User: The target is a DUF1269 domain-containing protein from Micromonosporaceae.

Target sequence: MKRGPLEFVVVEFTDGFPGRRLGPELHRLVDQEIVRIIDMVVVDRAADGTVTSHELSEYEGDAEFEAIDAAIQAVDGLISEQDVQDLAETIRPGAKALVLLFEHLWLSSLRAVIDEAGGEIVMAERIPGPVVDAIEEAAVAAGGRLP

Starting minibinder: PSEADRLFEEYSRYAIALLFERLAYLLEKYDSTSDPEERERLKEEMREVVHIIMQYIVERIRRMRRQ

Predicted structure:
């Protein structure tokens, strides 16, 4: 089976972590084998600058975190506490960040359909993902206007 | 932006692609073995690659927000 590309995404949220909106979609993407989530953490930088991270399987008392089932992570434990601390210094005090390492699976599924039909992929090009663009736009907004 | 910032972006995209290829290779080996000791060793190797990728990501965000 051909392995799809891996992607690393960091998303900053300045108005609470929207797990109840994100969770169903992430679960659907994993259940439908569109993506395979390798590792995921939530980084929290408190208003006073204190940094914490949340293992999804261990968090209690916040419905936004509990909305995401930690079992969707295929490996987990690849993003270290030091990585979390370094990243947290780059986000606004009071913000949270979702860090997501995942594998794109839809091409493998499409490849199987194409193979069964007797086809071969002769050309494929990638366009940068909109999530990376959204992170950059959010970072500009959080850091103030650029000249 | 400075010439150094432009070169950082260009060179880093090339280097990061190689790191993702390494990570994909390690993940394939991880998926293909059931030996607990080998799986843990492979996770450690993957952590090292992820750490380098994360340092790049952190530095990219820092540069973006300081400009």
């Amino acid at each position: 089976m051909k392995r799809g590309p891996l992607e690393f995404v960091v998303v900053e949220f300045t108005d609470g972590f929207p797990g109840r909106r994100l969770g169903p979609e992430l679960h659907r993407l994993v259940d439908q084998e569109i993506v395979r989530i390798i590792d995921m953490v939530v980084v929290d930088r408190a208003a006073d600058g204190t940094v914490t991270s949340h293992e999804l399987s261990e968090y209690e008392g916040d419905a936004e975190f509990e909305a995401i089932d930690a079992a969707i992570q295929a490996v987990d434990g690849l993003i270290s506490e030091q990585d979390v601390q370094d990243l947290a210094e780059t986000i606004r005090p009071g913000a949270k960040a979702l860090v997501l390492l995942f594998e794109h699976l839809w091409l493998s599924s499409l490849r199987a359909v194409i193979d069964e039909a007797g086809g071969e992929i002769v050309m494929a090009e990638r366009i940068p993902g909109p999530v990376v663009d959204a992170i950059e736009e959010a970072a500009v907004a959080a850091g103030g206007r650029l000249p | 932006p400075s010439e150094a910032d432009r070169l950082f972006e260009e060179y880093s995209r090339y280097a990061i692609a190689l790191l993702f290829e390494r990570l994909a290779y390690l993940l394939e080996k991880y998926d293909s073995t059931s030996d607990p000791e080998e799986r843990e060793r492979l996770k450690e190797e993957m952590r090292e690659v992820v750490h380098i990728i994360m340092q790049y990501i952190v530095e990219r965000i820092r540069r973006m927000r300081r400009q």

All structures and binding effects discussed here are computed predictions, not measurements.

What does the binder substitution L27Y do?

Advisor: L27, in the binder's first helix, rests against target R3 and I38. With tyrosine there, the modelled interaction gets weaker. The ring keeps I38 and reaches target R36, A74 and V75, but leaves R3. A bulky aromatic may suit this spot less well despite its longer reach. The starting sequence remains the working design.

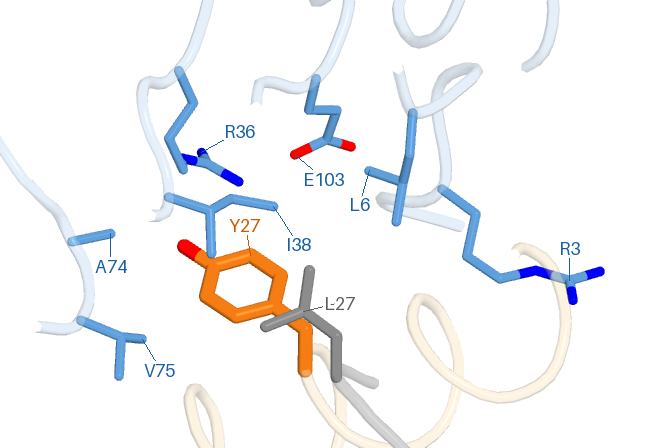
L27Y is shown near target R3, R36, I38 and V75, with the old side chain gray, the new one orange and target residues blue. Each close-up shows one of several predicted models, with close polar atoms joined by dashes; the text follows the consensus of the predictions, so the two can differ.

User: What about F20W together with R65Y?

Advisor: Binder F20 lies on target L6, E7 and F8, while R65, in the second helix, forms a salt bridge with target E12 and a hydrogen bond to the T90 backbone. Predicted affinity is about the same, so neither substitution is kept. W20 adds target L101, whereas Y65 loses both polar links and only grazes T90. A gain and a loss could be cancelling.

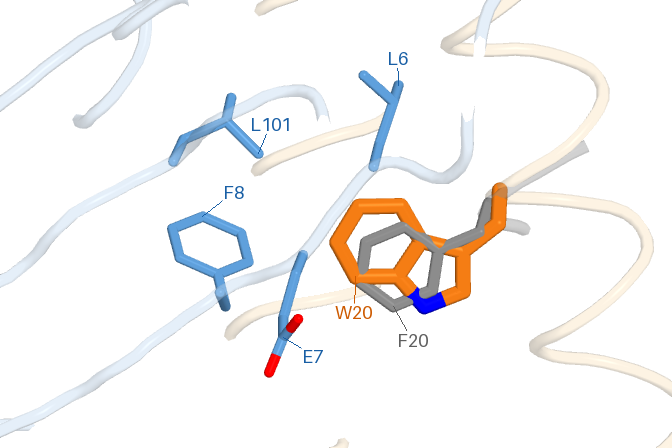
F20W is shown with target L6, E7, F8 and L101.

User: How does a variant with F20T, E28D, R47H and V50I fare?

Advisor: Besides F20 on target L6, E7 and F8, this involves E28, which brushes target R3; R47, which touches L78 and hydrogen-bonds to the G77 backbone; and V50, which sits on F8, L78 and I79. The modelled interaction holds level, and the working design stays. The binder shifts, T20 retains only L6, I50 loses I79, and H47 adds a hydrogen bond to the L78 backbone. A ring at position 20 seems dispensable, at least in this combination.

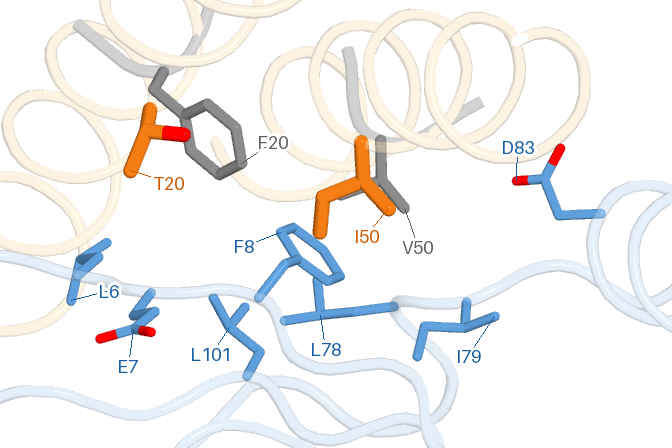
V50I and F20T are shown with target L6, F8, L78 and I79.

User: And V58R with M64W?

Advisor: Binder V58 contacts target D86 and L87, and M64 contacts target E136. There is little change in predicted affinity, and the pair is dropped. In a shifted pose, R58 makes a salt bridge with D86 but leaves L87, while W64 finds no lasting partner. An exposed charge pair competes with water, so it may only offset the lost packing.

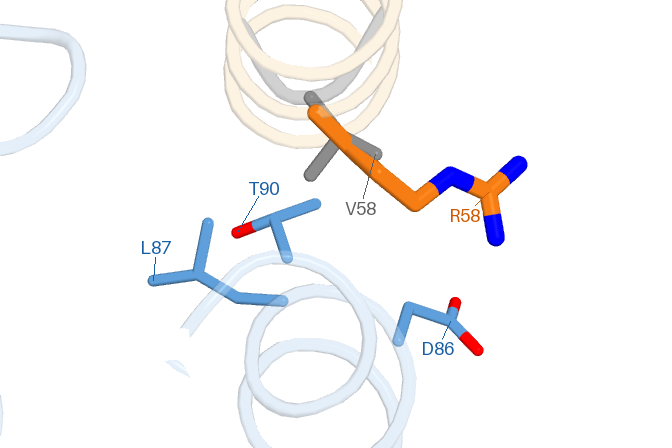
V58R is shown with target D86, L87 and T90.

User: What happens with L27E and K43Q?

Advisor: Binder L27 touches target R3 and I38, and K43 leans on target V75 and hydrogen-bonds to the D76 backbone. The modelled interaction is essentially unchanged, so the working design stands. The binder repositions and E27 pairs with target R3 and R36, but binder D31 loses its own bridge to R36 and Q43 makes only glancing contact. The new acid may largely be taking over an existing role.

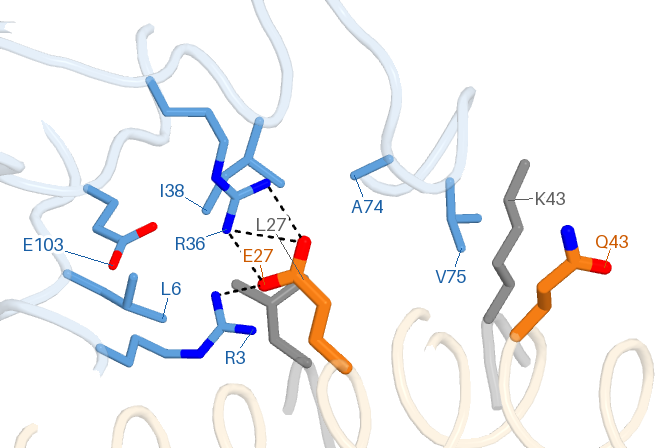
L27E and K43Q are shown with target R3, R36, I38 and V75.

User: Suppose F20W, K43E, M46W and V58R are combined?

Advisor: The original residues span the interface: F20 on target L6, E7 and F8, K43 on V75 and D76, M46 on L78, and V58 on D86 and L87. Predicted affinity is far lower, and the variant is discarded. No reliable bound arrangement emerges, so contacts cannot explain the loss. F20W and V58R are each tolerated in other variants, which casts suspicion on an acid near target D76, a bulky ring near L78, or the combination itself.

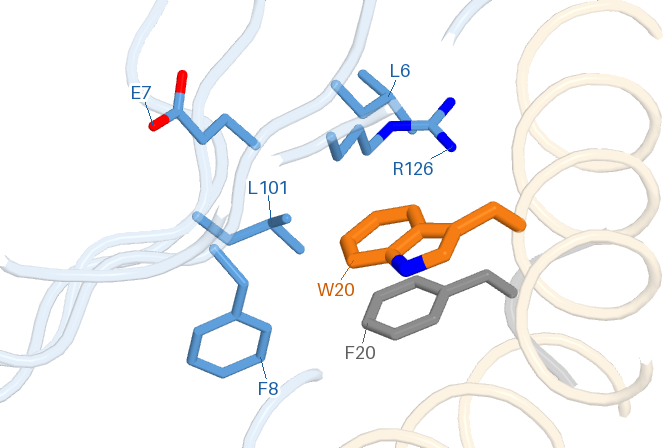
F20W is shown with target L6, E7, F8, L101 and R126.

User: What does H51S do alone?

Advisor: Binder H51 hydrogen-bonds to target D83. Swapping it leaves the modelled interaction about as strong, and histidine stays. Serine makes a hydrogen bond to the same aspartate, suggesting that a small donor serves as well as the ring.

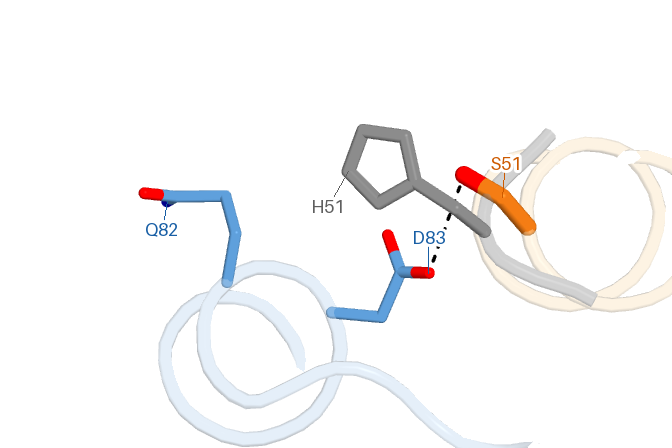
H51S is shown with target Q82 and D83.

User: How about L27M with Q67N?

Advisor: Binder L27 sits against target R3 and I38, while Q67, at the binder's tail, has no regular partner. Predicted affinity hardly moves, and neither is adopted. M27 keeps both contacts and adds target L6, though binder K43 and M46 lose links to target D76 and L78. A flexible, unbranched chain appears to fit position 27 about as well as leucine.

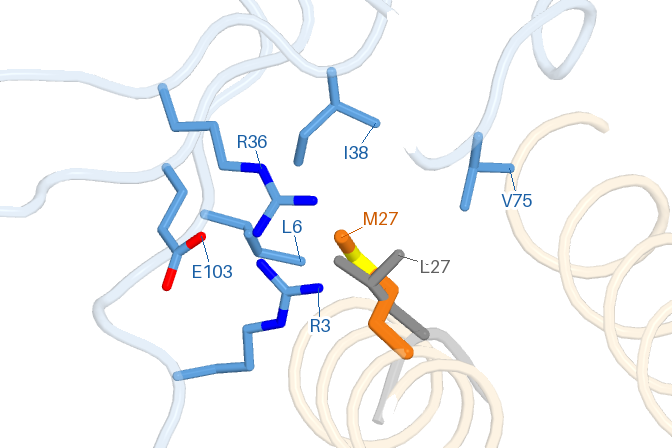
L27M is shown with target R3, L6 and I38.

User: What is the effect of Y30K?

Advisor: Binder Y30 lies against target V75. The modelled interaction comes out much the same, leaving the working design as it is. With the pose shifted, K30 forms a salt bridge with target D76 but also approaches the positive R36, and binder K43 loses its hold on V75 and D76. The attraction is probably offset by repulsion and lost contacts.

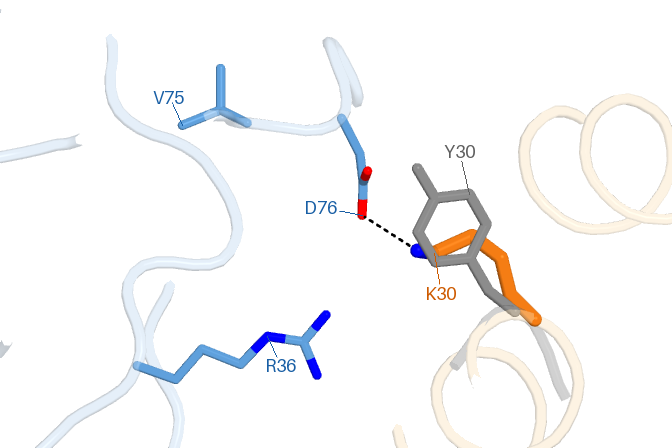
Y30K is shown with target R36, V75 and D76.

User: And V58T paired with R65K?

Advisor: Binder V58 touches target D86 and L87, and R65 links to target E12 and the T90 backbone. Predicted affinity is higher, and this becomes the working design. K65 preserves both polar links and also nestles against T90, while T58 touches only D86. Elsewhere, binder M54 reaches target V99 and H51 settles against D83. The second helix may seat better, though neither substitution can be credited separately.

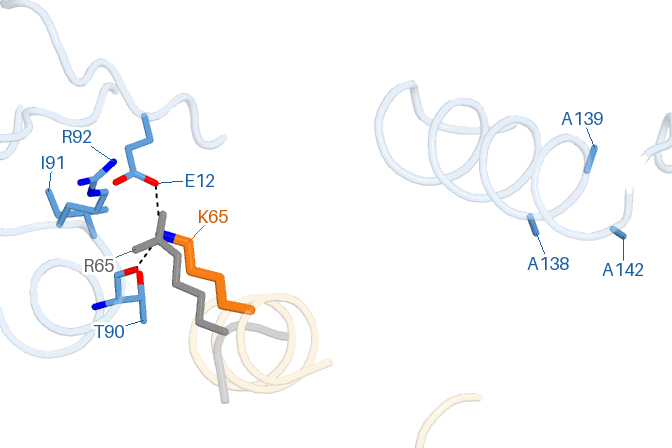
R65K is shown with target E12, T90, I91 and R92.

User: What does R62L do on that background?

Advisor: Binder R62 forms a salt bridge with target E89. Replacing it makes no real difference to the modelled interaction, so arginine is retained. L62 rests on target T90 instead, and binder H51 loses its packing against D83. The bridge seems replaceable by a modest nonpolar contact.

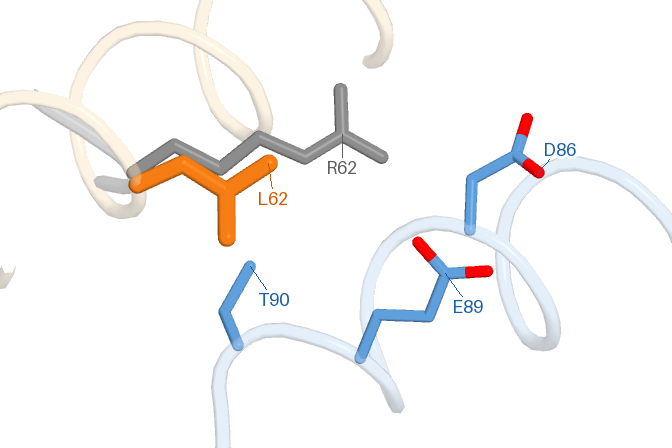
R62L is shown with target D86, E89 and T90.

User: What about F20L?

Advisor: In the working design, binder F20 contacts target L6 and F8. The modelled interaction gets stronger, and F20L is carried forward. L20 only skims target L6, F8 and L101, so the contacts do not explain the gain. Leucine favors helices and may fit more easily than a ring while remaining hydrophobic.

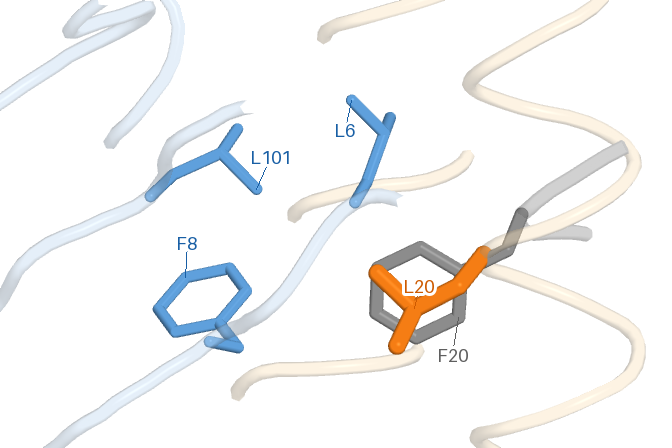
F20L is shown with target L6, F8 and L101.

User: How do M54F and R62L fare together?

Advisor: Binder M54 sits among target F8, D83, L87 and V99, and R62 pairs with target E89. Predicted affinity is lower, so the pair is rejected. F54 keeps those neighbors and adds I79, L62 moves to T90, and binder H51 no longer packs against D83. Since R62L alone is neutral on the previous working design, M54F is the likelier cause. This site may need methionine's flexibility more than extra bulk.

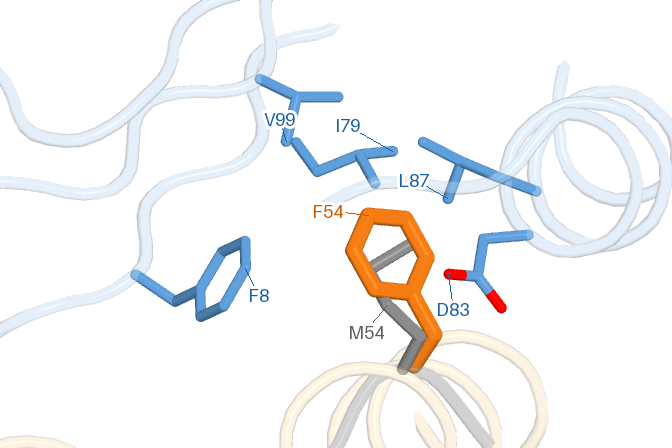
M54F is shown with target F8, I79, D83, L87 and V99.

User: What comes of S12A and D35S?

Advisor: Neither binder S12, in the first helix, nor D35, in the connecting loop, has a lasting target contact. Predicted affinity stays about level, and neither substitution is kept. The replacements make no steady contact either, which plausibly explains the indifference.

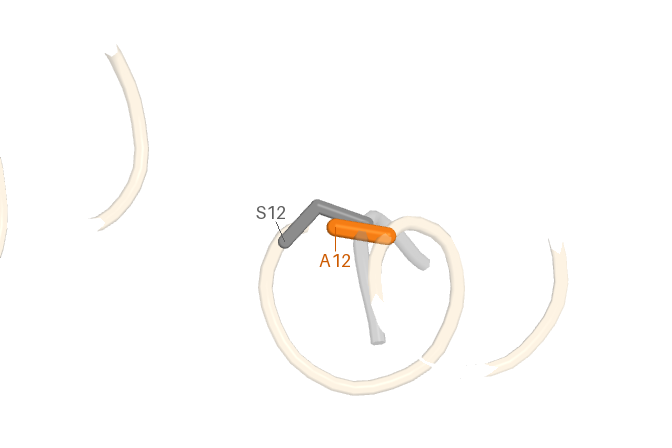
S12A is shown, with no target residue close enough to be drawn.

User: And a variant with R13K, E28D, M54R and I57V?

Advisor: Binder R13 forms a salt bridge with target D133, E28 brushes M1 and R3, M54 contacts F8, D83, L87 and V99, and I57 rests on F8. The modelled interaction gets weaker, and the working design is unchanged. R54 bridges to target D83 and D86 but abandons F8 and V99, and binder V50 also loses F8. K13 gives up D133, D28 touches M1, and V57 stays on F8. Poorer coverage of the hydrophobic patch is a plausible cause, though no substitution is isolated.

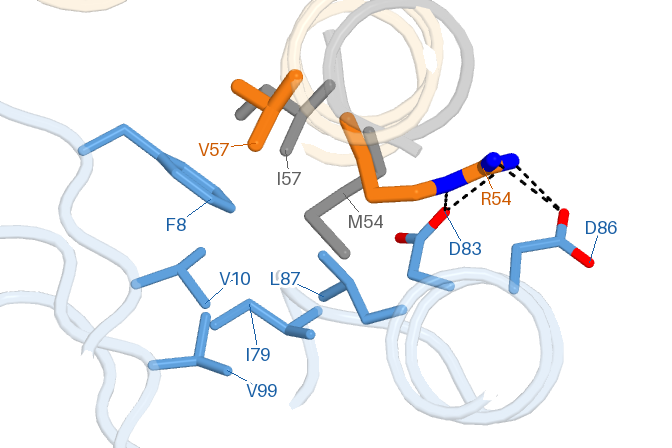
M54R and I57V are shown with target F8, D83, D86, L87 and V99.

User: What do E37K, M46Q, R60I and M64R do together?

Advisor: All lie in the binder's second helix. M46 just grazes target L78, and the others have no steady partner in the working design. Predicted affinity is higher, and all are carried forward. Of the new residues, only Q46 contacts the target, resting on L78. Binder L20 and L27 now pack against target L6, and A24 against R3, while contacts with target I38, V75 and R36 are lost. The first helix may sit more favorably, but the contacts do not identify which substitution helps.

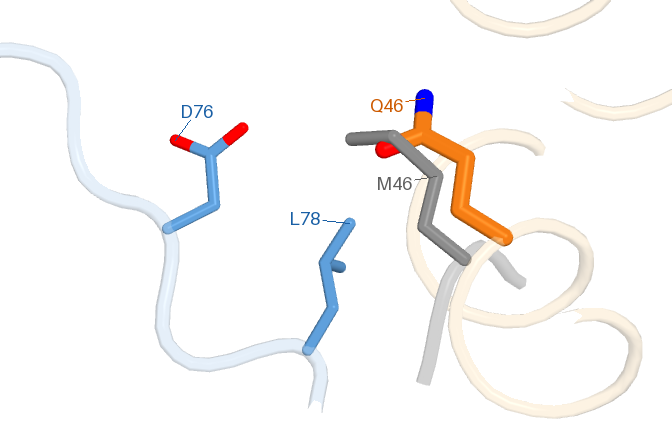
M46Q is shown with target D76 and L78.

User: Which design is best overall, and what does this target want?

Advisor: The best is that working design, carrying F20L, E37K, M46Q, V58T, R60I, M64R and R65K. Its predicted affinity is far higher than that of the start, and its interface is modelled with confidence.

Final sequence: PSEADRLFEEYSRYAIALLLERLAYLLEKYDSTSDPKERERLKEEQREVVHIIMQYITEIIRRRKRQ

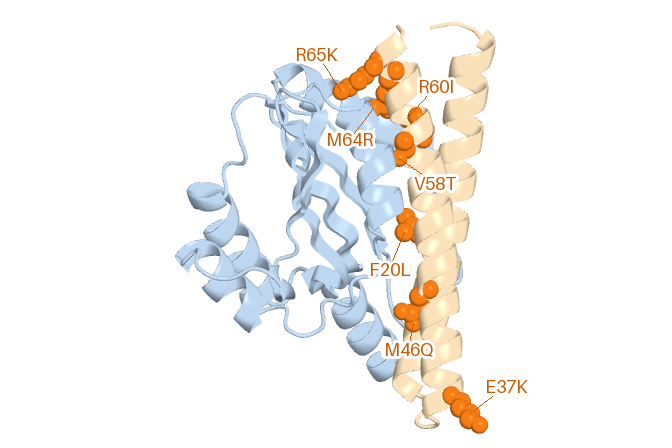
The final complex is shown with the target pale blue, the binder pale orange and side chains that differ from the start as orange spheres.

The predictions favor a mostly aliphatic binding face. Binder L20, L23, A24 and L27 cover target L6, with L23 also reaching L101. Binder V50, I53, M54 and I57 surround target F8, and I61 meets V10 and T90. Leucine is the preferred residue tried at position 20, and flexible methionine at 54.

Around that center, the favored design places an acid at binder position 31 for target R3, a hydrogen-bond donor at 51 for D83, and lysine at 65 for E12 and the T90 backbone. Threonine at 58 sits by target D86 and glutamine at 46 by L78, although both arrive alongside other substitutions.

The predictions argue against tyrosine at binder position 27 and, less directly, phenylalanine or arginine at 54 and the combination of F20W, K43E, M46W and V58R. New salt bridges at positions 27, 30, 54 and 58 bring no predicted gain in the variants that carry them, so the modelled preference is to preserve the packing around target L6 and F8 rather than add charge or bulk.